Designing a nanobody against a DUF1488 family protein

Target, a DUF1488 family protein from unclassified Rhodospirillales: MLHLPNNGYKVYAVELFNDQVRRLVCAKRRHSYFDDHWAEVQVRDVVARNEEEALVLIAERFPPEDGFVIRAVVPERL

Starting nanobody, numbered sequentially along the chain: QVQLQESGGGLVQAGGSLRLSCAASGTSFRILLMGWYRQAPGKERELVASIIGGTLMRYADSVKGRFTISRDNAKNTVYLQMNSLKPEDTAVYYCAVLAYSRSLNLRLYRYWGQGTQVTVSS

Predicted structure:
């Protein structure tokens, strides 16, 4: 079990995939930089004070310019 | 679409001040972040300051205590007050907006201004 911050931070589960990889895998091709598993939805945990900050932080790690698309952002229990 | 209008750059002596502004206009999206990035010759574009939701501010370590970001929500305008300028602050400064819309998926969109030159002379 991960610790939770006591200072107003929450853990968000962010569901995302890469639309460019998805199109390439569908065409039986490979992306130059991103693994084929990015065609499927992946989940990343983000520690943030609110949903808006979680979205900004995920966009820094997985830029929309590189083809990343968010499916959902869900606060995690505990 | 979001369109960005930047102003306030120029030439200033070391120790001086400049105030940059950037007004966002266009089709209605929810704005998550407004901010300023800079790019010096031969270097990569770096975050200078950003403001999330009008209340959460971030600054590059190199500008903390000297630069202040603020936002006027009624005008969708972000400001960067730059004090105690150093030659190392010389760069093209870009306004940036991260906007959001919801359809089947959450779609984030990043918009850039054209850039404004800031030159700090010794």
């Amino acid at each position: 079990m991960l610790h939770l911050p006591n200072n107003g931070y929450k853990v968000y589960a962010v569901e995302l995939f890469n639309d460019q990889v998805r199109r390439l895998v569908c065409a039986k091709r490979r992306h130059s930089y991103f693994d084929d598993h990015w065609a499927e939805v992946q989940v990343r945990d983000v520690v943030a004070r609110n949903e808006e900050e979680a979205l900004v932080l995920i966009a820094e790690r997985f830029p929309p310019e590189d083809g990343f698309v968010i499916r959902a952002v869900v606060p995690e229990r505990l | 679409q979001v369109q960005l209008q930047e102003s306030g750059g120029g030439l200033v002596q070391a120790g001086g001040s400049l105030r940059l502004s950037c007004a966002a206009s266009g089709t209605s999206f929810r704005i998550l972040l407004m901010g300023w990035y800079r790019q010096a010759p031969g270097k990569e574009r770096e975050l200078v300051a950003s403001i999330i939701g009008g209340t959460l501010m971030r600054y590059a370590d190199s500008v903390k205590g000297r630069f202040t970001i603020s936002r006027d929500n009624a005008k969708n305008t972000v400001y960067l007050q730059m004090n105690s300028l150093k030659p190392e602050d010389t760069a093209v400064y870009y306004c940036a907006v991260l906007a959001y819309s919801r359809s089947l998926n959450l779609r984030l969109y990043r918009y850039w201004g054209q850039g404004t030159q800031v030159t700090v002379s010794s």

All structures and binding outcomes here are computed predictions, and none has been tested experimentally.

Q: Round 1 makes L33M in the nanobody's CDR1, where the leucine rests against target V56. Which is predicted to bind more tightly, the variant or its parent sequence, the starting design?

A: The parent sequence, by far. The variant has no reliable modelled pose. Methionine is also hydrophobic, so its longer, unbranched shape may be the problem.

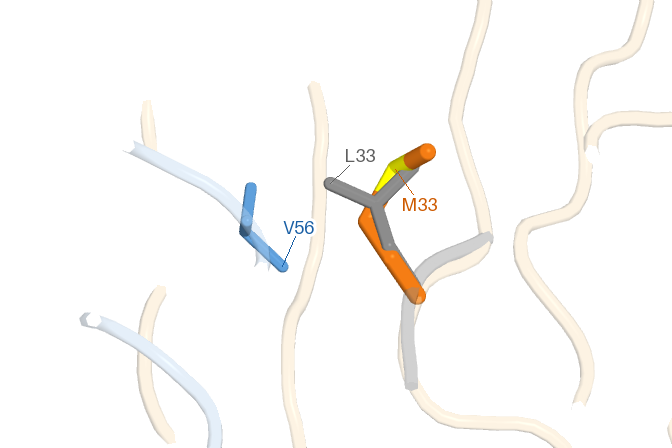
L33M laid onto the earlier pose near target V56, with the old side chain gray, the new one orange and target residues blue. In every panel, a dashed line is a polar contact in that particular model; a bond that most other predictions lack is treated as absent in the text.

Q: Round 2 tries S103A+L106I in CDR3. S103 has no steady contact, while L106 lies against target I70 and shares a backbone hydrogen bond with it. What is the predicted verdict?

A: Much stronger binding, making this the parent sequence. I106 keeps both interactions and adds target L55, A103 stays off the target, and binder R102 gains a salt bridge to target E51. The loop may sit better, though neither substitution can be credited alone.

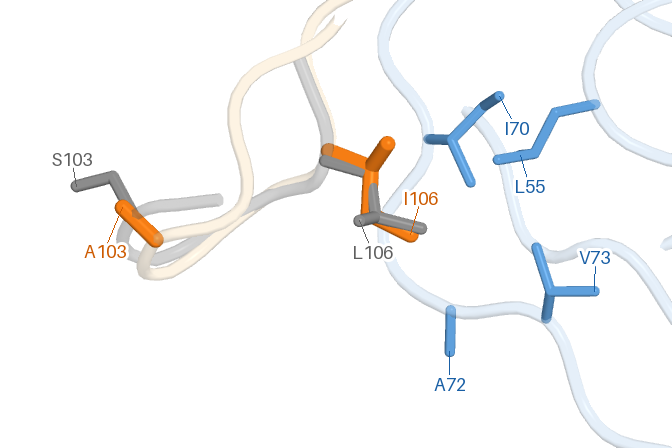
L106I+S103A with target L55, I70, A72 and V73.

Q: Round 3 tries L56V+I106D. In CDR2, L56 touches target R49 and E53, while I106 meets target L55 and I70. Is predicted binding tightened or loosened?

A: Greatly loosened, with no dependable pose. Burying aspartate against hydrophobic residues is probably costly, and the shorter valine may contribute.

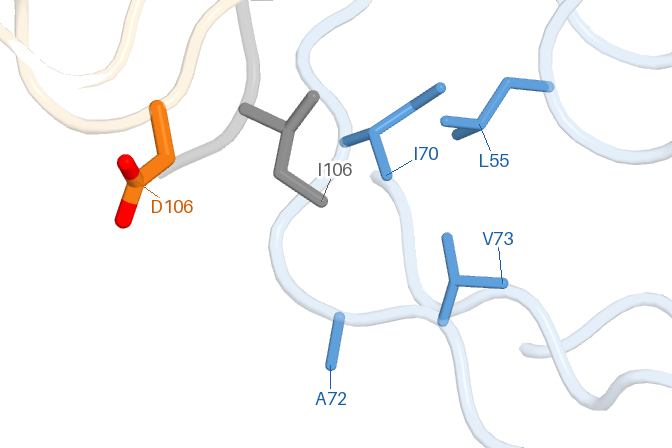
I106D with target L55, I70, A72 and V73.

Q: Round 4 combines L33V+I52R+G53N+R110G. L33 touches target V56, and I52 in CDR2 covers target E52, E53 and V56. G53 grazes target E52, and R110 in CDR3 forms a salt bridge with target E65. Does this raise predicted binding?

A: No, it lowers it sharply. V33 and R52 still meet target V56, but N53 and G110 hold nothing steadily. Binder Y100 gains contacts while binder L56 and N105 lose some. The lost salt bridge and reduced CDR2 packing are plausible causes.

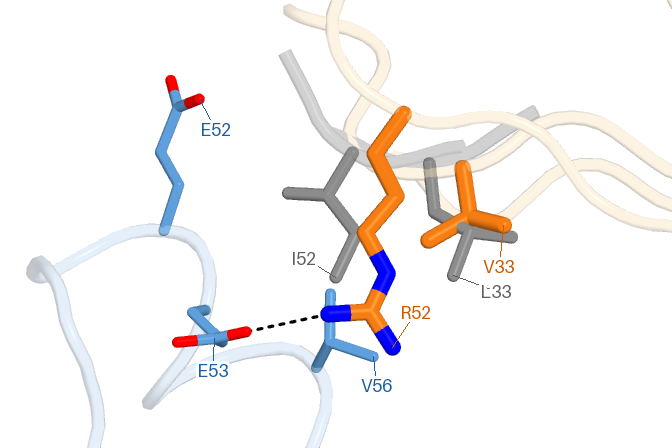
I52R+L33V with target E52, E53 and V56.

Q: Round 5 tries I52T+I106Y+L108M+R110N. I52 covers target E52, E53 and V56, and I106 meets target L55 and I70. L108 in CDR3 touches target P64 and I70, and R110 pairs with target E65. Is predicted binding preserved, improved or reduced?

A: Heavily reduced, and no convincing pose emerges. With four contact residues changed together, the cause cannot be singled out.

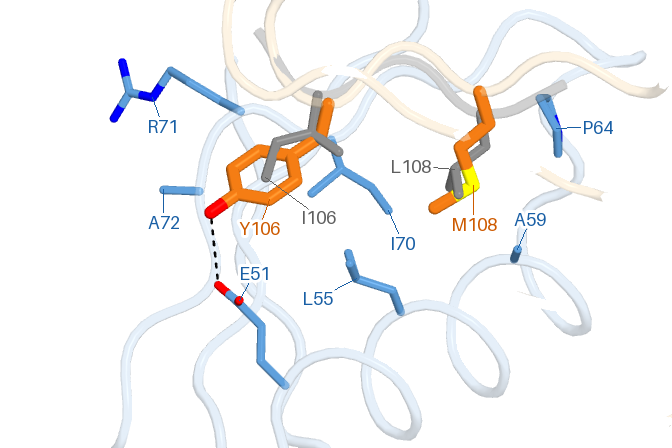
I106Y+L108M with target E51, L55, A59, P64, I70, R71 and A72.

Q: Round 6 makes L33S+L56V, replacing leucines that touch target V56 and target R49 and E53, respectively. A colleague expects poorer binding than the parent sequence. Does the prediction agree?

A: Yes, predicted binding is far poorer, and the pose is uncertain. Both side chains shrink and one turns polar, which probably removes useful packing.

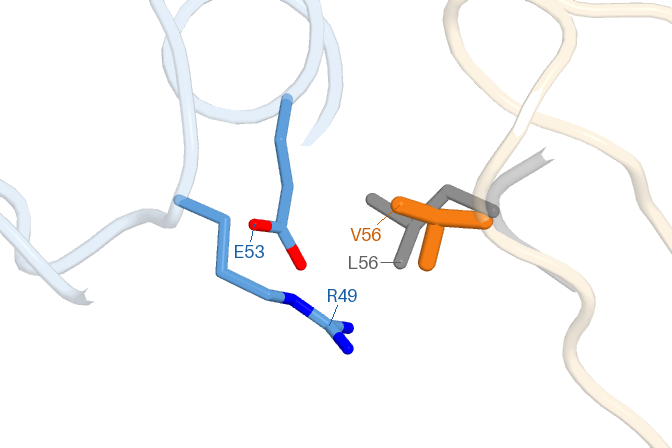
L56V laid onto the earlier pose, with target R49 and E53.

Q: Round 7 makes I52Y alone, replacing the isoleucine on target E52, E53 and V56. Which is expected to bind more tightly, variant or parent sequence?

A: The parent sequence, by a wide margin. The pose shifts, placing Y52 against target L55, A59, P64 and I70. Binder L56 loses target R49, and binder L98 loses target V56. The ring seems too bulky for the original site.

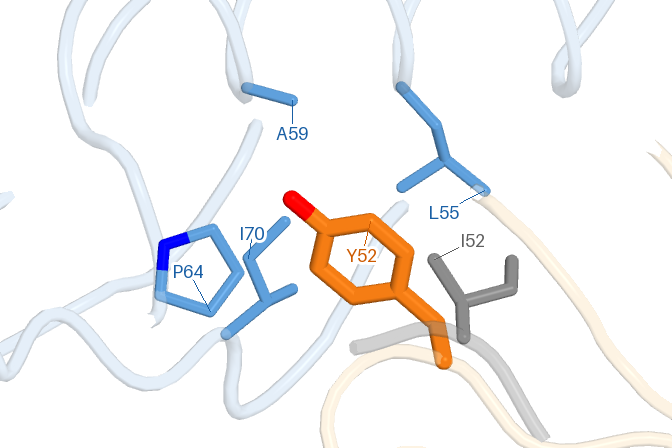
I52Y with the old binder laid onto the new pose, showing target L55, A59, P64 and I70.

Q: Round 8 makes R107E in CDR3, where the arginine forms a salt bridge with target D19 and lies against target V69. What is the computed verdict?

A: Unfavorable: much weaker binding, with no trustworthy pose. Reversing the charge likely turns attraction to target D19 into repulsion.

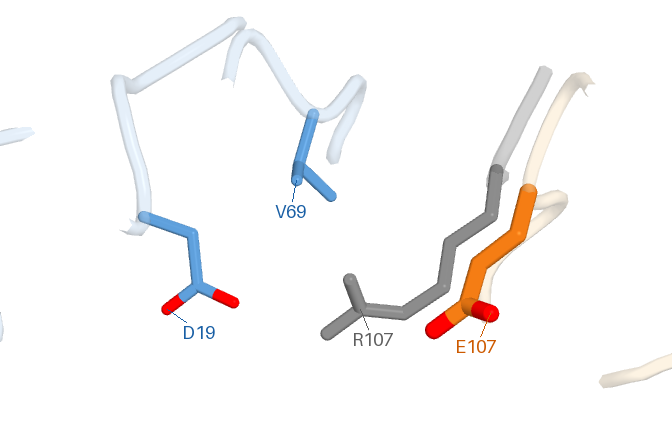
R107E laid onto the earlier pose, with target D19 and V69.

Q: Round 9 tries L108Q+R110K. L108 touches target P64 and I70, and R110 pairs with target E65. Does modelled binding tighten or loosen?

A: It loosens greatly, leaving no clear pose. Lysine keeps the positive charge, so polar glutamine on a hydrophobic patch is the likelier cause, though neither is tested alone.

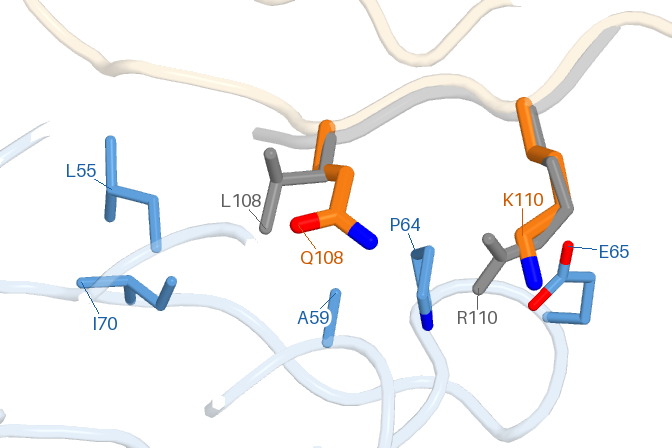
L108Q+R110K laid onto the earlier pose, with target L55, A59, P64, E65 and I70.

Q: Round 10 makes N105Y in CDR3, where the asparagine touches target F17 and V69. Does it raise predicted binding?

A: It does, and the variant becomes the parent sequence. Y105 keeps both contacts and reaches target R71. A larger, more hydrophobic side chain probably covers these strand residues better.

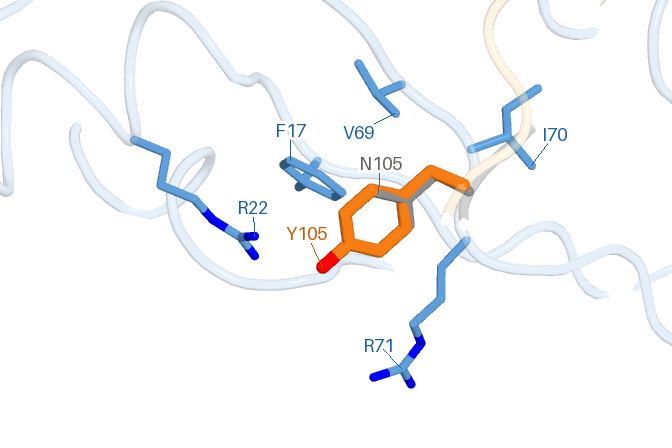
N105Y with target F17, R22, V69, I70 and R71.

Q: Round 11 combines L32V+I52V+L56P+R107I. L32 in CDR1 touches target E52, L55 and V56, and I52 covers target E52, E53 and V56. L56 meets target R49 and E53, and R107 holds target D19 and V69. Is expected binding preserved, improved or reduced?

A: Reduced. Both valines lose target V56, P56 only brushes target R49, and I107 gives up the salt bridge and scarcely reaches target V69. New packing by binder M57 on target E53, V56 and L57 apparently cannot compensate.

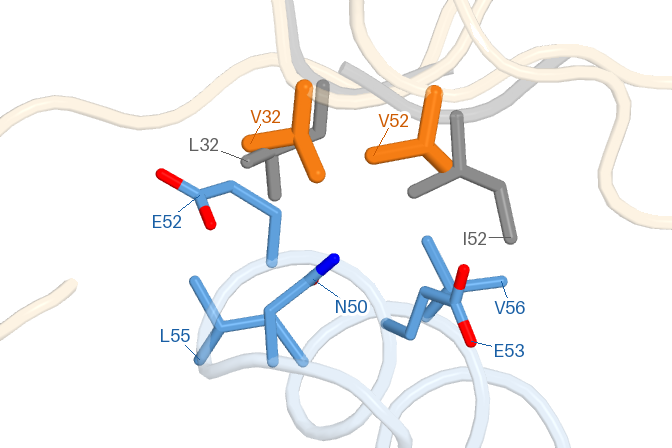
I52V+L32V with target N50, E52, E53, L55 and V56.

Q: Round 12 makes I52V+I106A, replacing the isoleucines on target E52, E53 and V56 and on target I70. Is a colleague right to expect a poorer prediction than for the parent sequence?

A: Yes, predicted binding is much weaker. Yet both positions keep their partners, and binder R30 gains a salt bridge to target E52. The contacts do not explain the loss, though smaller side chains may pack less fully.

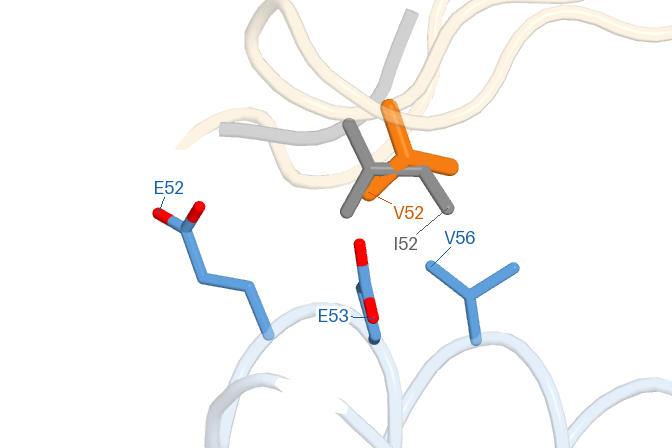
I52V with target E52, E53 and V56.

Q: Round 13 tries L32I+I52N+L56I+L108F. L32 touches target E52, L55 and V56, and I52 covers target E52, E53 and V56. L56 meets target R49 and E53, and L108 touches target A59, P64 and I70. Which is modelled to bind more tightly, variant or parent sequence?

A: The parent sequence. I32 keeps its partners, I56 trades target R49 for V56 and L57, and F108 adds target L55 and I58. N52 retains only target E53. Binder R30 and T55 gain polar contacts, but binder L98 loses target V56 and binder R110 loses its hydrogen bond to target A59. These losses may outweigh the gains.

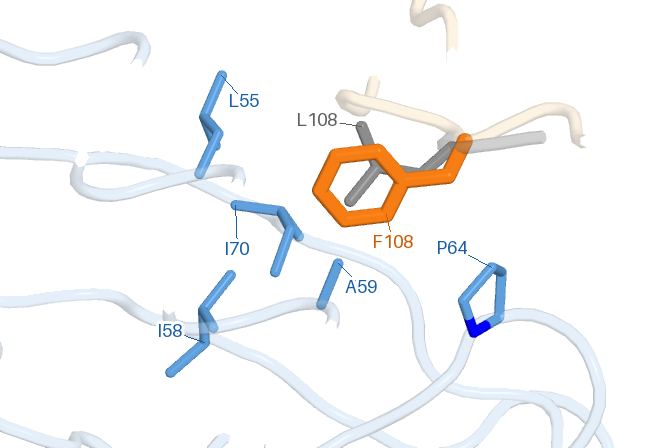
L108F with target L55, I58, A59, P64 and I70.

Q: Round 14 makes R30P+A99T+Y100I+S101K, one substitution in CDR1 and three in CDR3. None of the old residues steadily touches the target. What is the predicted verdict?

A: Favorable: stronger binding, so this becomes the parent sequence. Of the four, only I100 reaches the target, grazing its L55, while binder Y105 gains a hydrogen bond to target R22. Direct contacts explain little, and altered loop shape is one possibility.

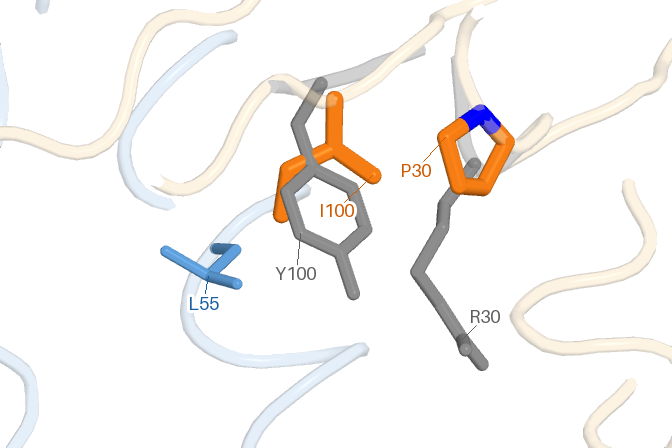
Y100I+R30P with target L55.

Q: Round 15 makes Y105L. The tyrosine lies on target F17, V69 and R71 and hydrogen-bonds to target R22. Is predicted binding tightened or loosened?

A: Seemingly neither, and the parent sequence stays. L105 keeps the packing without the hydrogen bond, suggesting that hydrophobic coverage is what matters here.

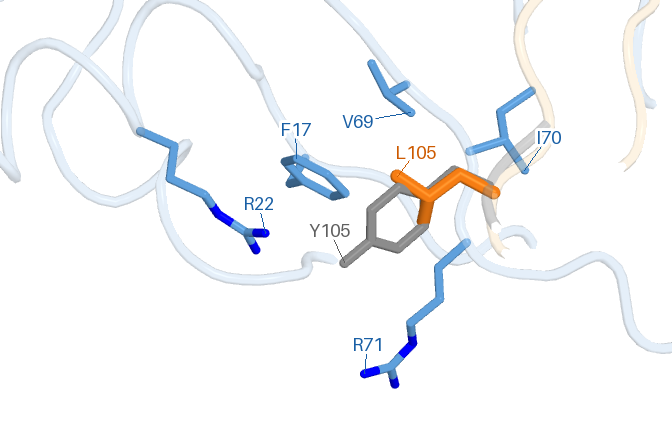
Y105L with target F17, R22, V69, I70 and R71.

Q: Round 16 tries I52T+I106E. I52 covers target E52, E53 and V56, while I106 holds target I70 through packing and a backbone hydrogen bond. Does this raise predicted binding?

A: No, it lowers it greatly. T52 and binder G54 gain hydrogen bonds to target E52, but T52 loses target E53 and V56. E106 keeps target I70 but sits near the like-charged target E51. Repulsion and lost packing may both contribute.

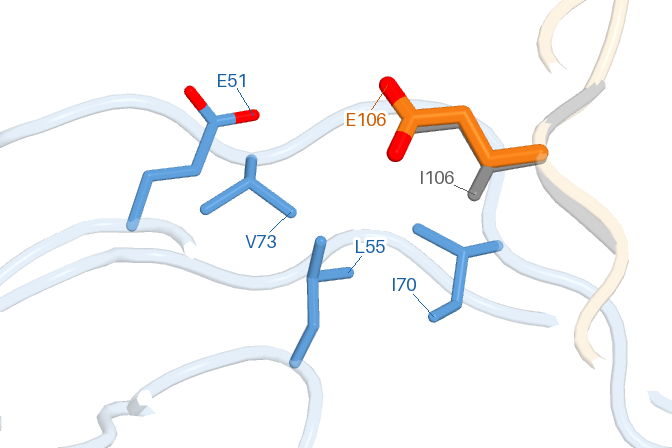
I106E with target E51, L55, I70 and V73.

The best design comes from round 14 and carries R30P+A99T+Y100I+S101K+S103A+N105Y+L106I. It has a confidently modelled interface and is predicted to bind far better than the start.

Final nanobody: QVQLQESGGGLVQAGGSLRLSCAASGTSFPILLMGWYRQAPGKERELVASIIGGTLMRYADSVKGRFTISRDNAKNTVYLQMNSLKPEDTAVYYCAVLTIKRALYIRLYRYWGQGTQVTVSS

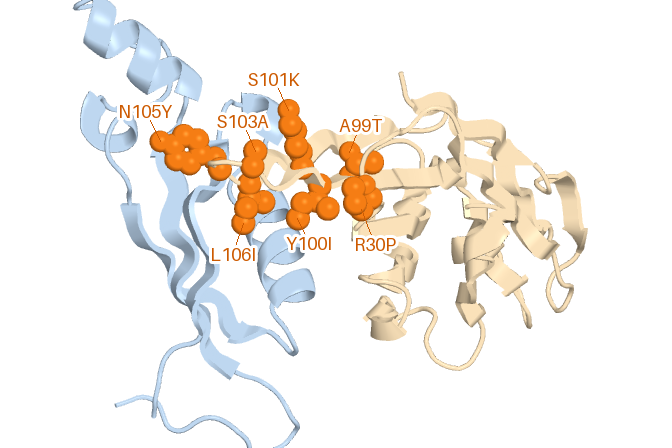
The final complex, with the target pale blue, the binder pale orange and side chains that differ from the start as orange spheres.

The predictions favor well-fitted hydrophobic side chains on the target helix around V56, supplied by binder L32, L33, I52, L56 and L98. In CDR3, they favor tyrosine or leucine at 105 over target F17, V69 and R71, isoleucine at 106 with its backbone bonded to target I70, and leucine at 108 against target P64 and I70. Binder arginines 58, 102, 107 and 110 pair with target E60, E51, D19 and E65, respectively, though only R107 is tested alone.

The predictions disfavor methionine at binder position 33, tyrosine at 52 and glutamate at 107. Evidence from combined substitutions also argues against acids at 106, shrinking the hydrophobic contact residues, or making them polar.